Designing a minibinder against an Aeromonas DUF4406 domain-containing protein

The target is a DUF4406 domain-containing protein from Aeromonas, and the chain shown may be one domain of it. The binder is a minibinder, a single small chain of 79 residues built largely from helices. Every structure and every binding effect described here is computed, judged by how favorably a model rates the interface, and none is measured.

Target sequence: MAKIYIAGPMAGLPNFNRDAFRHEAKRLQSAGHATLASAFLPAFVEPHKREAIIFSVDQVVMLPGWERCPQATAEHALAIKLGKPVILTSIPHEEAA

Starting design: QPAPSAQLKFFLENIFPAESAKKYAKQFGGNEALMREQFGEQLSDDDVDILVRLIKEVLRAVNDDDEEEVEEIARRARQ

The two are predicted to dock like this:
């Protein structure tokens, strides 16, 4: 069992991208992992609390499109700096070609 | 009383340390519906029930100005 933080784009997406976060959280939980998704944190959670979570987790998972989200990009950079395993999820659209 | 899941323990370790527990209890107050809306996306109904009870206990301890009880509640929650 691993503790996993899920980061990704939120603003400008349908329903704040919650379906994507929920789907990935369910996948990881079914594999026996504990998850904490950035989209499901209360809005009053302070920025330093988000950074503290990344310090404590075993892995960080990045949802597709995270590169366009300043918050997710910052969280990715922090994970790399701390030497945390960073997993990039595949974009389903690669098959559409 | 069901035991806290690994998922709930992970939440409590990260969002319910004693120093933050007082803020969360004051923000939610006794608003059970708000807590279920906020946490029900990732927690089972049983885990949410446990979290709701914890937040209400912390709120009561805060209202009684009982700092030691707040720390004890947070400690028990994390086991």

The model cannot place the starting design on the target with any confidence, so its contacts cannot be described residue by residue. It is the first incumbent. Each variant below is made from the incumbent of the moment and replaces it only if it is predicted to bind better.

The first variant is Ser20Asp/Tyr24Leu, two edits in the binder's second helix. It is predicted to stabilize the complex, by a plain margin, and becomes the incumbent. The interface can now be read. Asp20 lies against target Phe44 and forms a salt bridge with target Lys49, while Leu24 rests on target Pro42 and Phe44. An acid facing a lysine and a greasy side chain against a proline and a phenylalanine are both sound pairings, which may explain the gain, though the two edits cannot be separated.

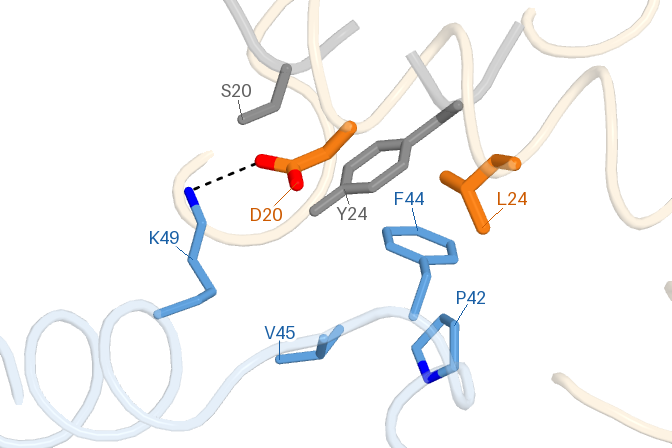
Close-up of Ser20Asp/Tyr24Leu with target Pro42, Phe44, Val45 and Lys49; the old side chains are gray, the new ones orange and the target's residues blue. Here and below, any dashes link polar atoms that lie close in one sampled model; the discussion ignores those that don't recur across predictions.

The next variant, Phe10Asp, changes the first helix. It is predicted to destabilize the complex severely, and the incumbent stays. Phe10 sits among target Lys3, Ala34, Thr35, Leu36 and Val57. With Asp10 the model no longer finds a dependable placement. The likely reason is that a charged side chain is poorly suited to a largely greasy pocket that an aromatic ring had filled.

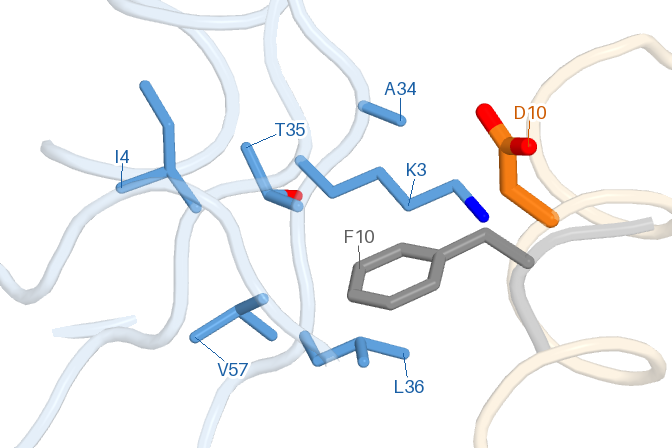
Close-up of Phe10Asp with target Lys3, Ile4, Ala34, Thr35, Leu36 and Val57.

Phe10Trp/Gln38Ile pairs a larger aromatic residue at the same first-helix position with an edit in the third helix. The variant falls far behind in the prediction and is not carried forward. In the incumbent, the side chain of Gln38 hydrogen-bonds to the backbone of target Phe40, something isoleucine cannot do. Here too the placement becomes unreliable, so neither new side chain can be assigned contacts, and the blame cannot be divided between them.

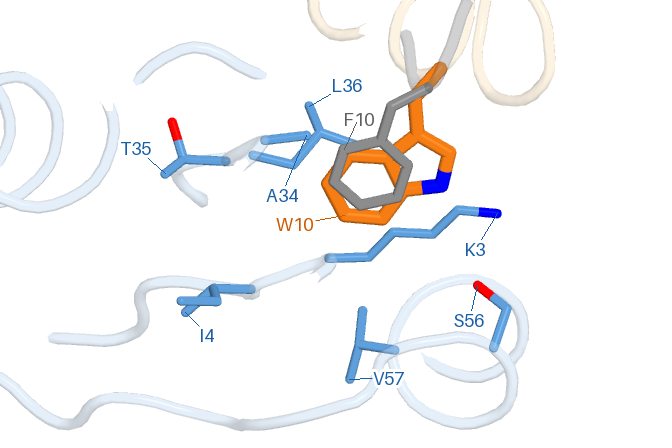
Close-up of Phe10Trp with target Lys3, Ile4, Ala34, Thr35, Leu36, Ser56 and Val57.

Glu13Leu/Glu41Gln removes two negative charges, one in the first helix and one in a loop. Predicted binding is essentially unchanged, and the incumbent is kept. Glu13 had formed a salt bridge with target Lys3, whereas Leu13 finds no steady partner. Glu41 had paired with target Arg22 and rested on Phe40; Gln41 keeps the contact with Phe40 and hydrogen-bonds to Arg22. Exchanging a salt bridge for a hydrogen bond may cost little here.

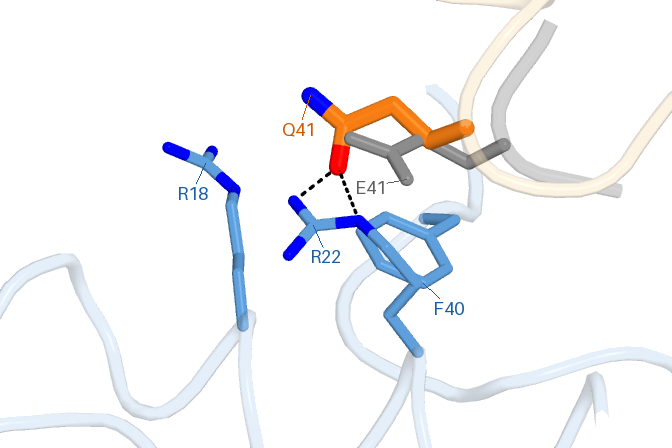
Close-up of Glu41Gln with target Arg18, Arg22 and Phe40.

Gln38Arg/Glu41Arg places two positive charges at the third helix and the loop that follows it. The prediction again shows no clear change, so the incumbent remains. Arg38 loses the hydrogen bond to the backbone of target Phe40 and gains nothing steady. Arg41 still lies against Phe40 but gives up the salt bridge with Arg22 and comes near Arg18, a like charge. Binder Ile15 also loses its contact with target Leu41. The contacts alone would suggest a loss, and they do not explain why none is predicted.

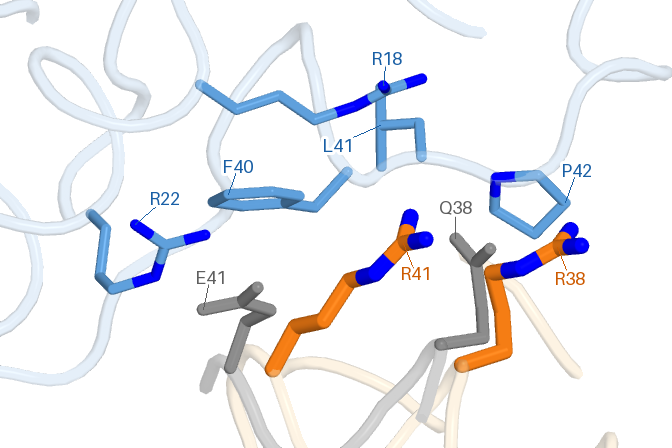
Close-up of Gln38Arg/Glu41Arg with target Arg18, Arg22, Phe40, Leu41 and Pro42.

Phe10Trp/Gln42Tyr brings tryptophan back to position 10, this time with an edit in the loop. It is predicted to diminish binding, and the incumbent holds. Trp10 keeps all of phenylalanine's neighbors and adds target Ile4. Gln42 had hydrogen-bonded to target Gln29, Thr35 and the backbone of Ala37; Tyr42 retains only the contact with Phe40. Binder Gln7 picks up bonds to Gln29 and Thr35, but the contacts of Glu13 with Lys3, and of Gln38 and Glu41 with Phe40, disappear. The lost hydrogen bonds at position 42 may contribute, though the pair hides each edit's share.

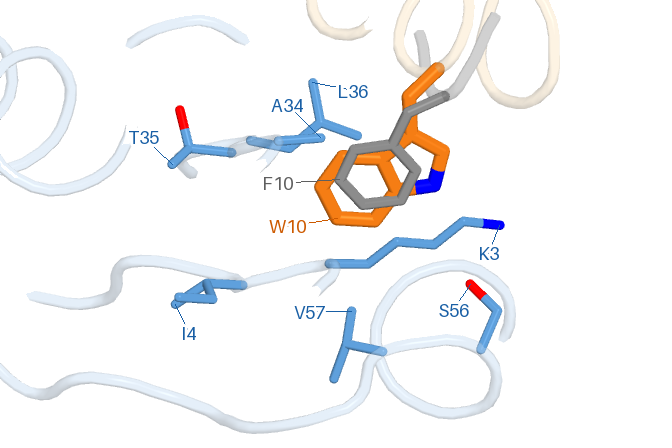
Close-up of Phe10Trp, in the variant that also carries Gln42Tyr, with target Lys3, Ile4, Ala34, Thr35, Leu36, Ser56 and Val57.

Asp20Pro/Glu41Met alters the second helix and the loop. The variant comes out behind in the prediction, and the incumbent is unchanged. Pro20 cannot form the salt bridge that Asp20 made with target Lys49, and it only grazes Lys49 and Phe44. Met41 rests on target Arg18 and Phe40 but no longer pairs with Arg22. Gln38 also loses its bond to Phe40. The missing charge at position 20 is a plausible cause, but not an isolated one.

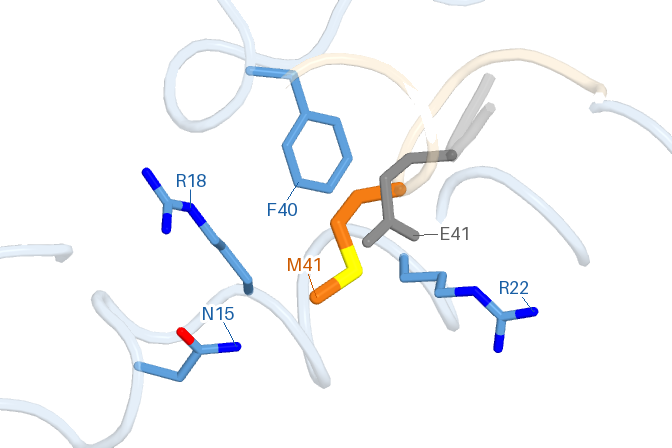
Close-up of Glu41Met, in the variant that also carries Asp20Pro, with target Asn15, Arg18, Arg22 and Phe40.

Ala6His is a single edit near the start of the first helix. It makes no clear difference to predicted binding, and the incumbent stays in place. Ala6 touches target Met1, and His6 touches the same residue. A larger, more polar side chain therefore seems to be accepted here without adding a useful new contact.

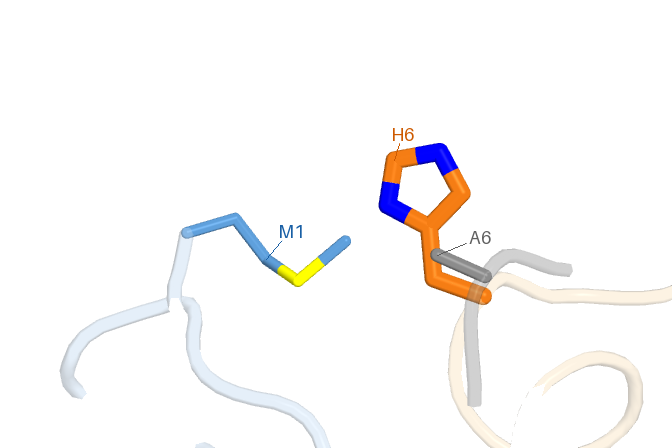
Close-up of Ala6His with target Met1.

Gln7Leu/Lys23His edits the first and second helices. It is predicted to destabilize the complex, and the incumbent is retained. The side chain of Gln7 hydrogen-bonds to the backbone of target Thr35, and Lys23 lies along target Phe44. With both replaced, the model has no dependable placement to offer. Leucine cannot make the hydrogen bond that glutamine made, which may matter, but the effect of histidine cannot be separated from it.

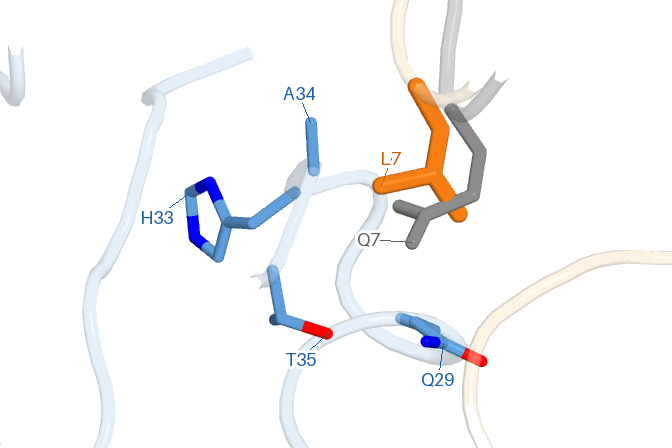
Close-up of Gln7Leu with target Gln29, His33, Ala34 and Thr35.

Ile15Leu is a single edit in the first helix, between two greasy side chains of the same size but different branching. It is predicted to boost binding by a large margin and becomes the new incumbent. Ile15 had rested on target Leu41 and Pro42; Leu15 meets Leu41, Pro42, Val45 and Lys49 only lightly. Next to it, the backbone of Asn14 gains a hydrogen bond to target Lys49. The changed side chain may let the helix settle slightly differently, but these contacts explain the size of the gain only in part.

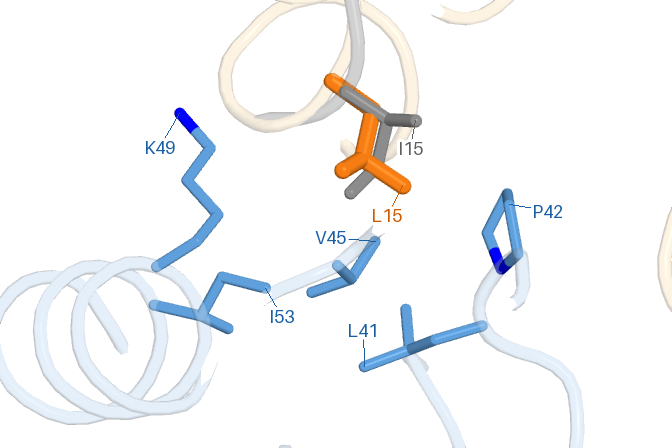
Close-up of Ile15Leu with target Leu41, Pro42, Val45, Lys49 and Ile53.

Asp20Trp/Glu41Met returns to the second helix and the loop. It is predicted to weaken binding greatly, and the incumbent stands. Trp20 covers target Phe44, Val45 and Lys49, a broader contact than before, but the salt bridge between Asp20 and Lys49 is gone. Met41 keeps Phe40 and loses Arg22. The new backbone bond from Asn14 to Lys49 is lost as well. A large aromatic ring seems a poor substitute for an acid beside this lysine, with the caveat that two edits came together.

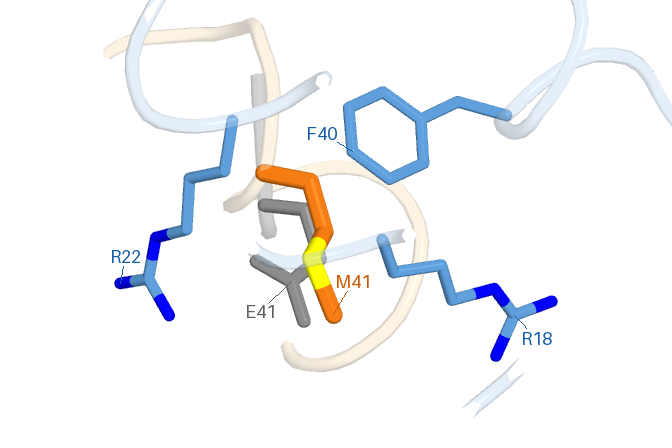
Close-up of Glu41Met, in the variant that also carries Asp20Trp, with target Arg18, Arg22 and Phe40.

Gln27Glu/Leu59Trp changes the second helix and the fourth. It comes out plainly ahead in the prediction, and both edits pass into the incumbent. Gln27 had only brushed target Pro42, Ala43 and Phe44, while Glu27 rests more firmly on Phe44. Position 59 has no steady contact with the target before or after, so any benefit from Trp59 would have to be indirect. Leu15 and Asp20 now lie against target Lys49, and binder Phe39 against Pro42. Which edit is responsible remains open.

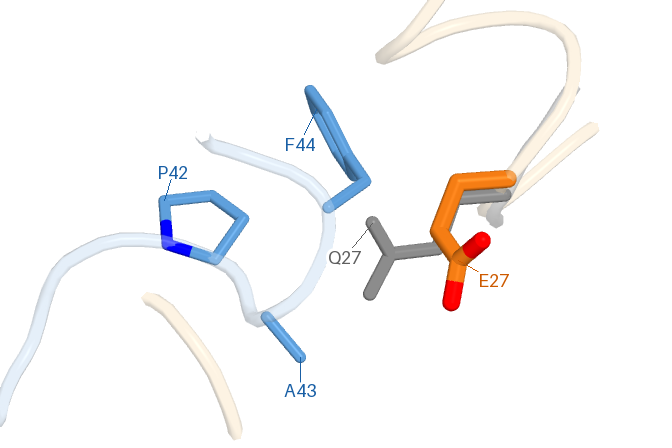
Close-up of Gln27Glu with target Pro42, Ala43 and Phe44.

Asn14Ala/Leu24Lys edits the first and second helices. The complex is predicted to be strongly destabilized, and the incumbent is kept. Asn14 touches target Leu36 and Ile53, its side chain hydrogen-bonds to Ser56, and its backbone bonds to Lys49. Ala14 merely skims Leu36 and Ile53, and both hydrogen bonds vanish. Lys24 still reaches Phe44. Alanine's side chain is small and cannot hydrogen-bond, which probably accounts for some of the loss, but lysine's share is unknown.

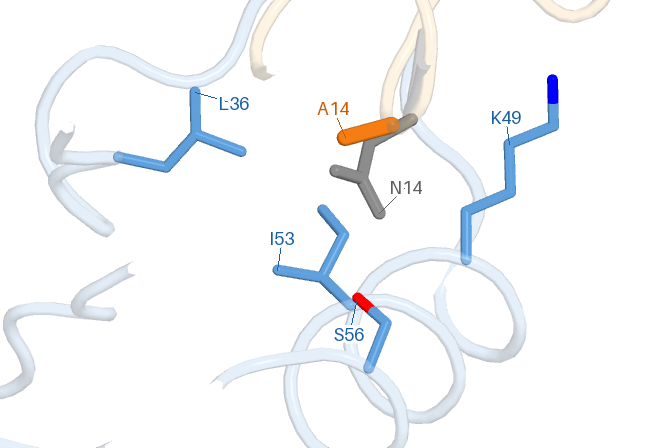
Close-up of Asn14Ala with target Leu36, Lys49, Ile53 and Ser56.

Gln7Tyr/Gln42Val alters the first helix and the loop. Predicted binding drops sharply, and the incumbent does not change. Tyr7 trades the bond to the backbone of target Thr35 for one to the backbone of Gln29, and it also covers Gln29, His33 and Ala34. Val42 keeps its contact with Phe40 and gains a backbone bond to Gln29. On contacts alone this looks respectable, so they do not explain the fall; tyrosine's extra bulk may be hard to accommodate.

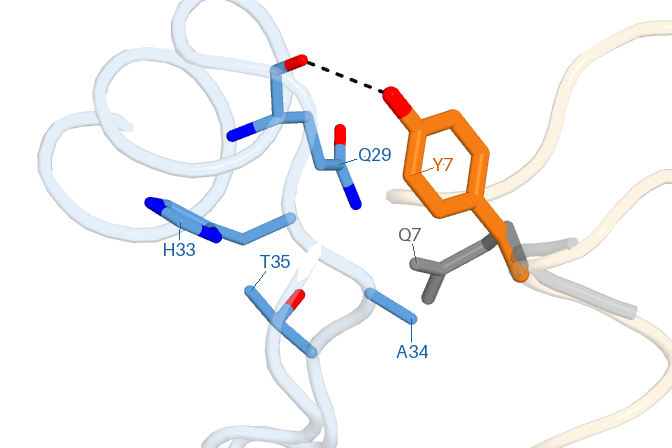
Close-up of Gln7Tyr with target Gln29, His33, Ala34 and Thr35.

Gln38Ile/Glu41Pro changes the third helix and the loop beside it. It falls far behind in the prediction, leaving the incumbent as it was. Ile38 makes only slight contact with target Phe40 and cannot replace glutamine's bond to that residue's backbone. Pro41 still rests on Phe40 but has no charge to offer Arg22. Since earlier variants lost these same polar contacts at no clear cost, the losses alone probably do not explain the result. Proline's rigidity may disturb the loop.

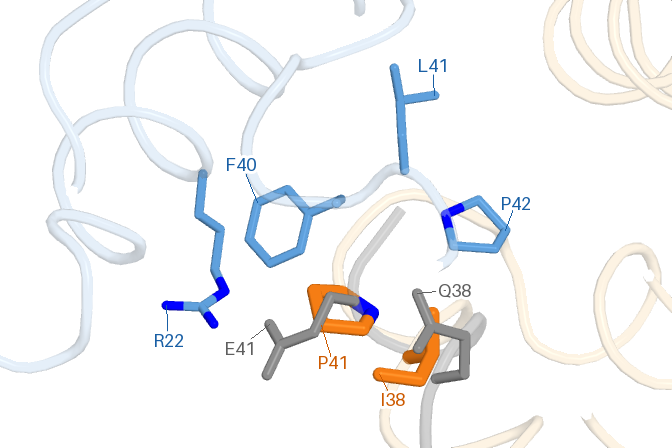
Close-up of Gln38Ile/Glu41Pro with target Arg22, Phe40, Leu41 and Pro42.

Asn14Ile tests the first-helix position by itself. It is predicted to diminish binding, and the incumbent survives. Ile14 keeps asparagine's contacts with target Leu36 and Ile53 and the backbone bond to Lys49. What it lacks is the side-chain hydrogen bond to Ser56, which is the likeliest reason for the loss. Nearby, Leu15 and Asp20 also lose their contact with Lys49.

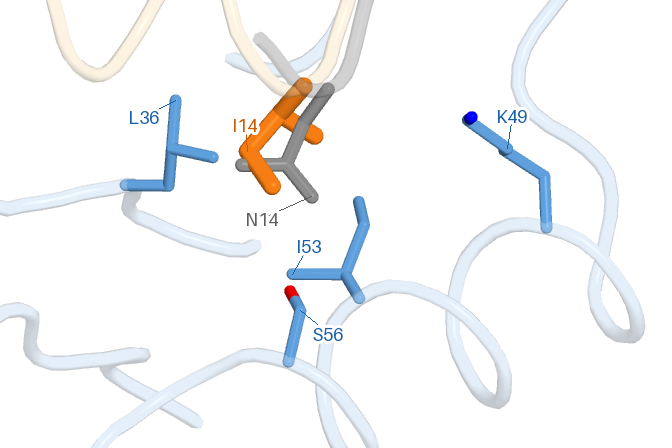
Close-up of Asn14Ile with target Leu36, Lys49, Ile53 and Ser56.

Gln38Glu tests the third-helix position by itself. Binding is predicted to be about the same, so the incumbent is not replaced. Glu38 gives up the hydrogen bond to the backbone of target Phe40 and only skirts Phe40, Leu41 and Pro42. That bond therefore seems to contribute little to the prediction.

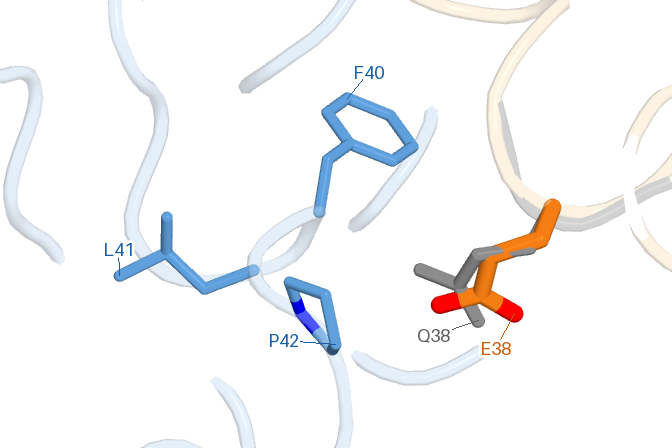
Close-up of Gln38Glu with target Phe40, Leu41 and Pro42.

Gln7Asn/Asn14Ile joins a shorter amide at position 7 to the isoleucine already seen at position 14. The variant is predicted to destabilize the complex, and the incumbent stays. Asn7 still hydrogen-bonds to the backbone of target Thr35. Ile14 again loses the bond to Ser56, which may be enough to account for the result, since the same edit alone is also predicted to be harmful. Whether Asn7 adds to the harm cannot be told.

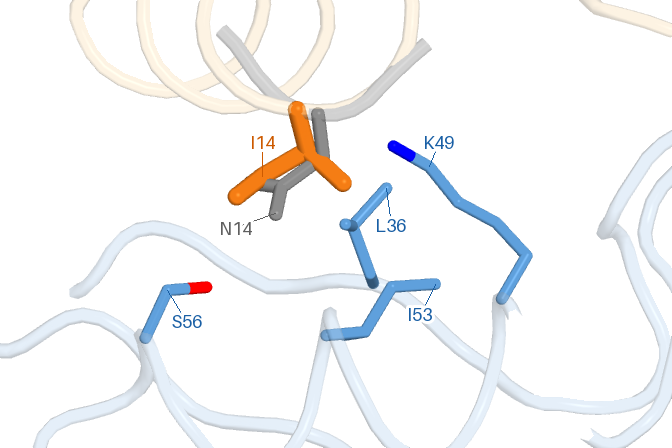
Close-up of Asn14Ile, in the variant that also carries Gln7Asn, with target Leu36, Lys49, Ile53 and Ser56.

No further variant follows, so the last incumbent is the best design. It differs from the start by Ile15Leu, Ser20Asp, Tyr24Leu, Gln27Glu and Leu59Trp. It is predicted to bind far better than the starting design, and the model now places it with confidence.

Final design: QPAPSAQLKFFLENLFPAEDAKKLAKEFGGNEALMREQFGEQLSDDDVDILVRLIKEVWRAVNDDDEEEVEEIARRARQ

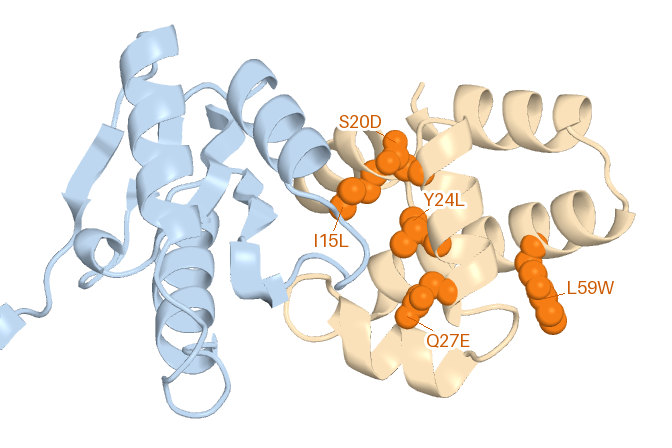
The whole final complex, with the target in pale blue, the binder in pale orange and the side chains that differ from the start as orange spheres.

What this target wants from a binder, as far as the predictions go, is a first helix that fits closely and a second helix that brings an acid and some grease. Position 10 carries the center of the first helix. The predictions favor phenylalanine there, against target Lys3, Ile4, Ala34, Thr35, Leu36 and Val57. Aspartate alone is very costly, and tryptophan appears only in losing pairs. Position 14 favors asparagine, which can touch Leu36 and Ile53 while bonding to Ser56; isoleucine alone is worse. Position 15 favors leucine over isoleucine, the clearest single gain. At position 7, glutamine's bond to the backbone of Thr35 looks worth keeping, although every alternative was tried alongside another edit.

In the second helix, aspartate at position 20 suits target Lys49, and leucine at 24 suits Phe44. They arrived together, and their replacements, proline or tryptophan at 20 and lysine at 24, lost only in pairs, so their separate worth is uncertain. Glutamate at 27 is favored with the same reservation, because it came with Trp59.

Other positions are more forgiving. Position 6 accepts histidine. Position 38 accepts glutamate, and arginine there was tolerated in a pair; isoleucine is best avoided, though it was never tested alone. Position 41 tolerates glutamine or arginine in pairs, while methionine and proline appear only in losing ones. Glu13 can apparently be spared, at least when Glu41 becomes glutamine. Glutamine at 42 remains the safer choice, since tyrosine and valine both came in losing pairs.

The predictions therefore advise against putting a charge in the greasy pocket around position 10, or giving up the side-chain hydrogen bond at position 14. They also caution against judging an edit by the contact it adds: several variants touch more of the target and are still predicted to bind less well.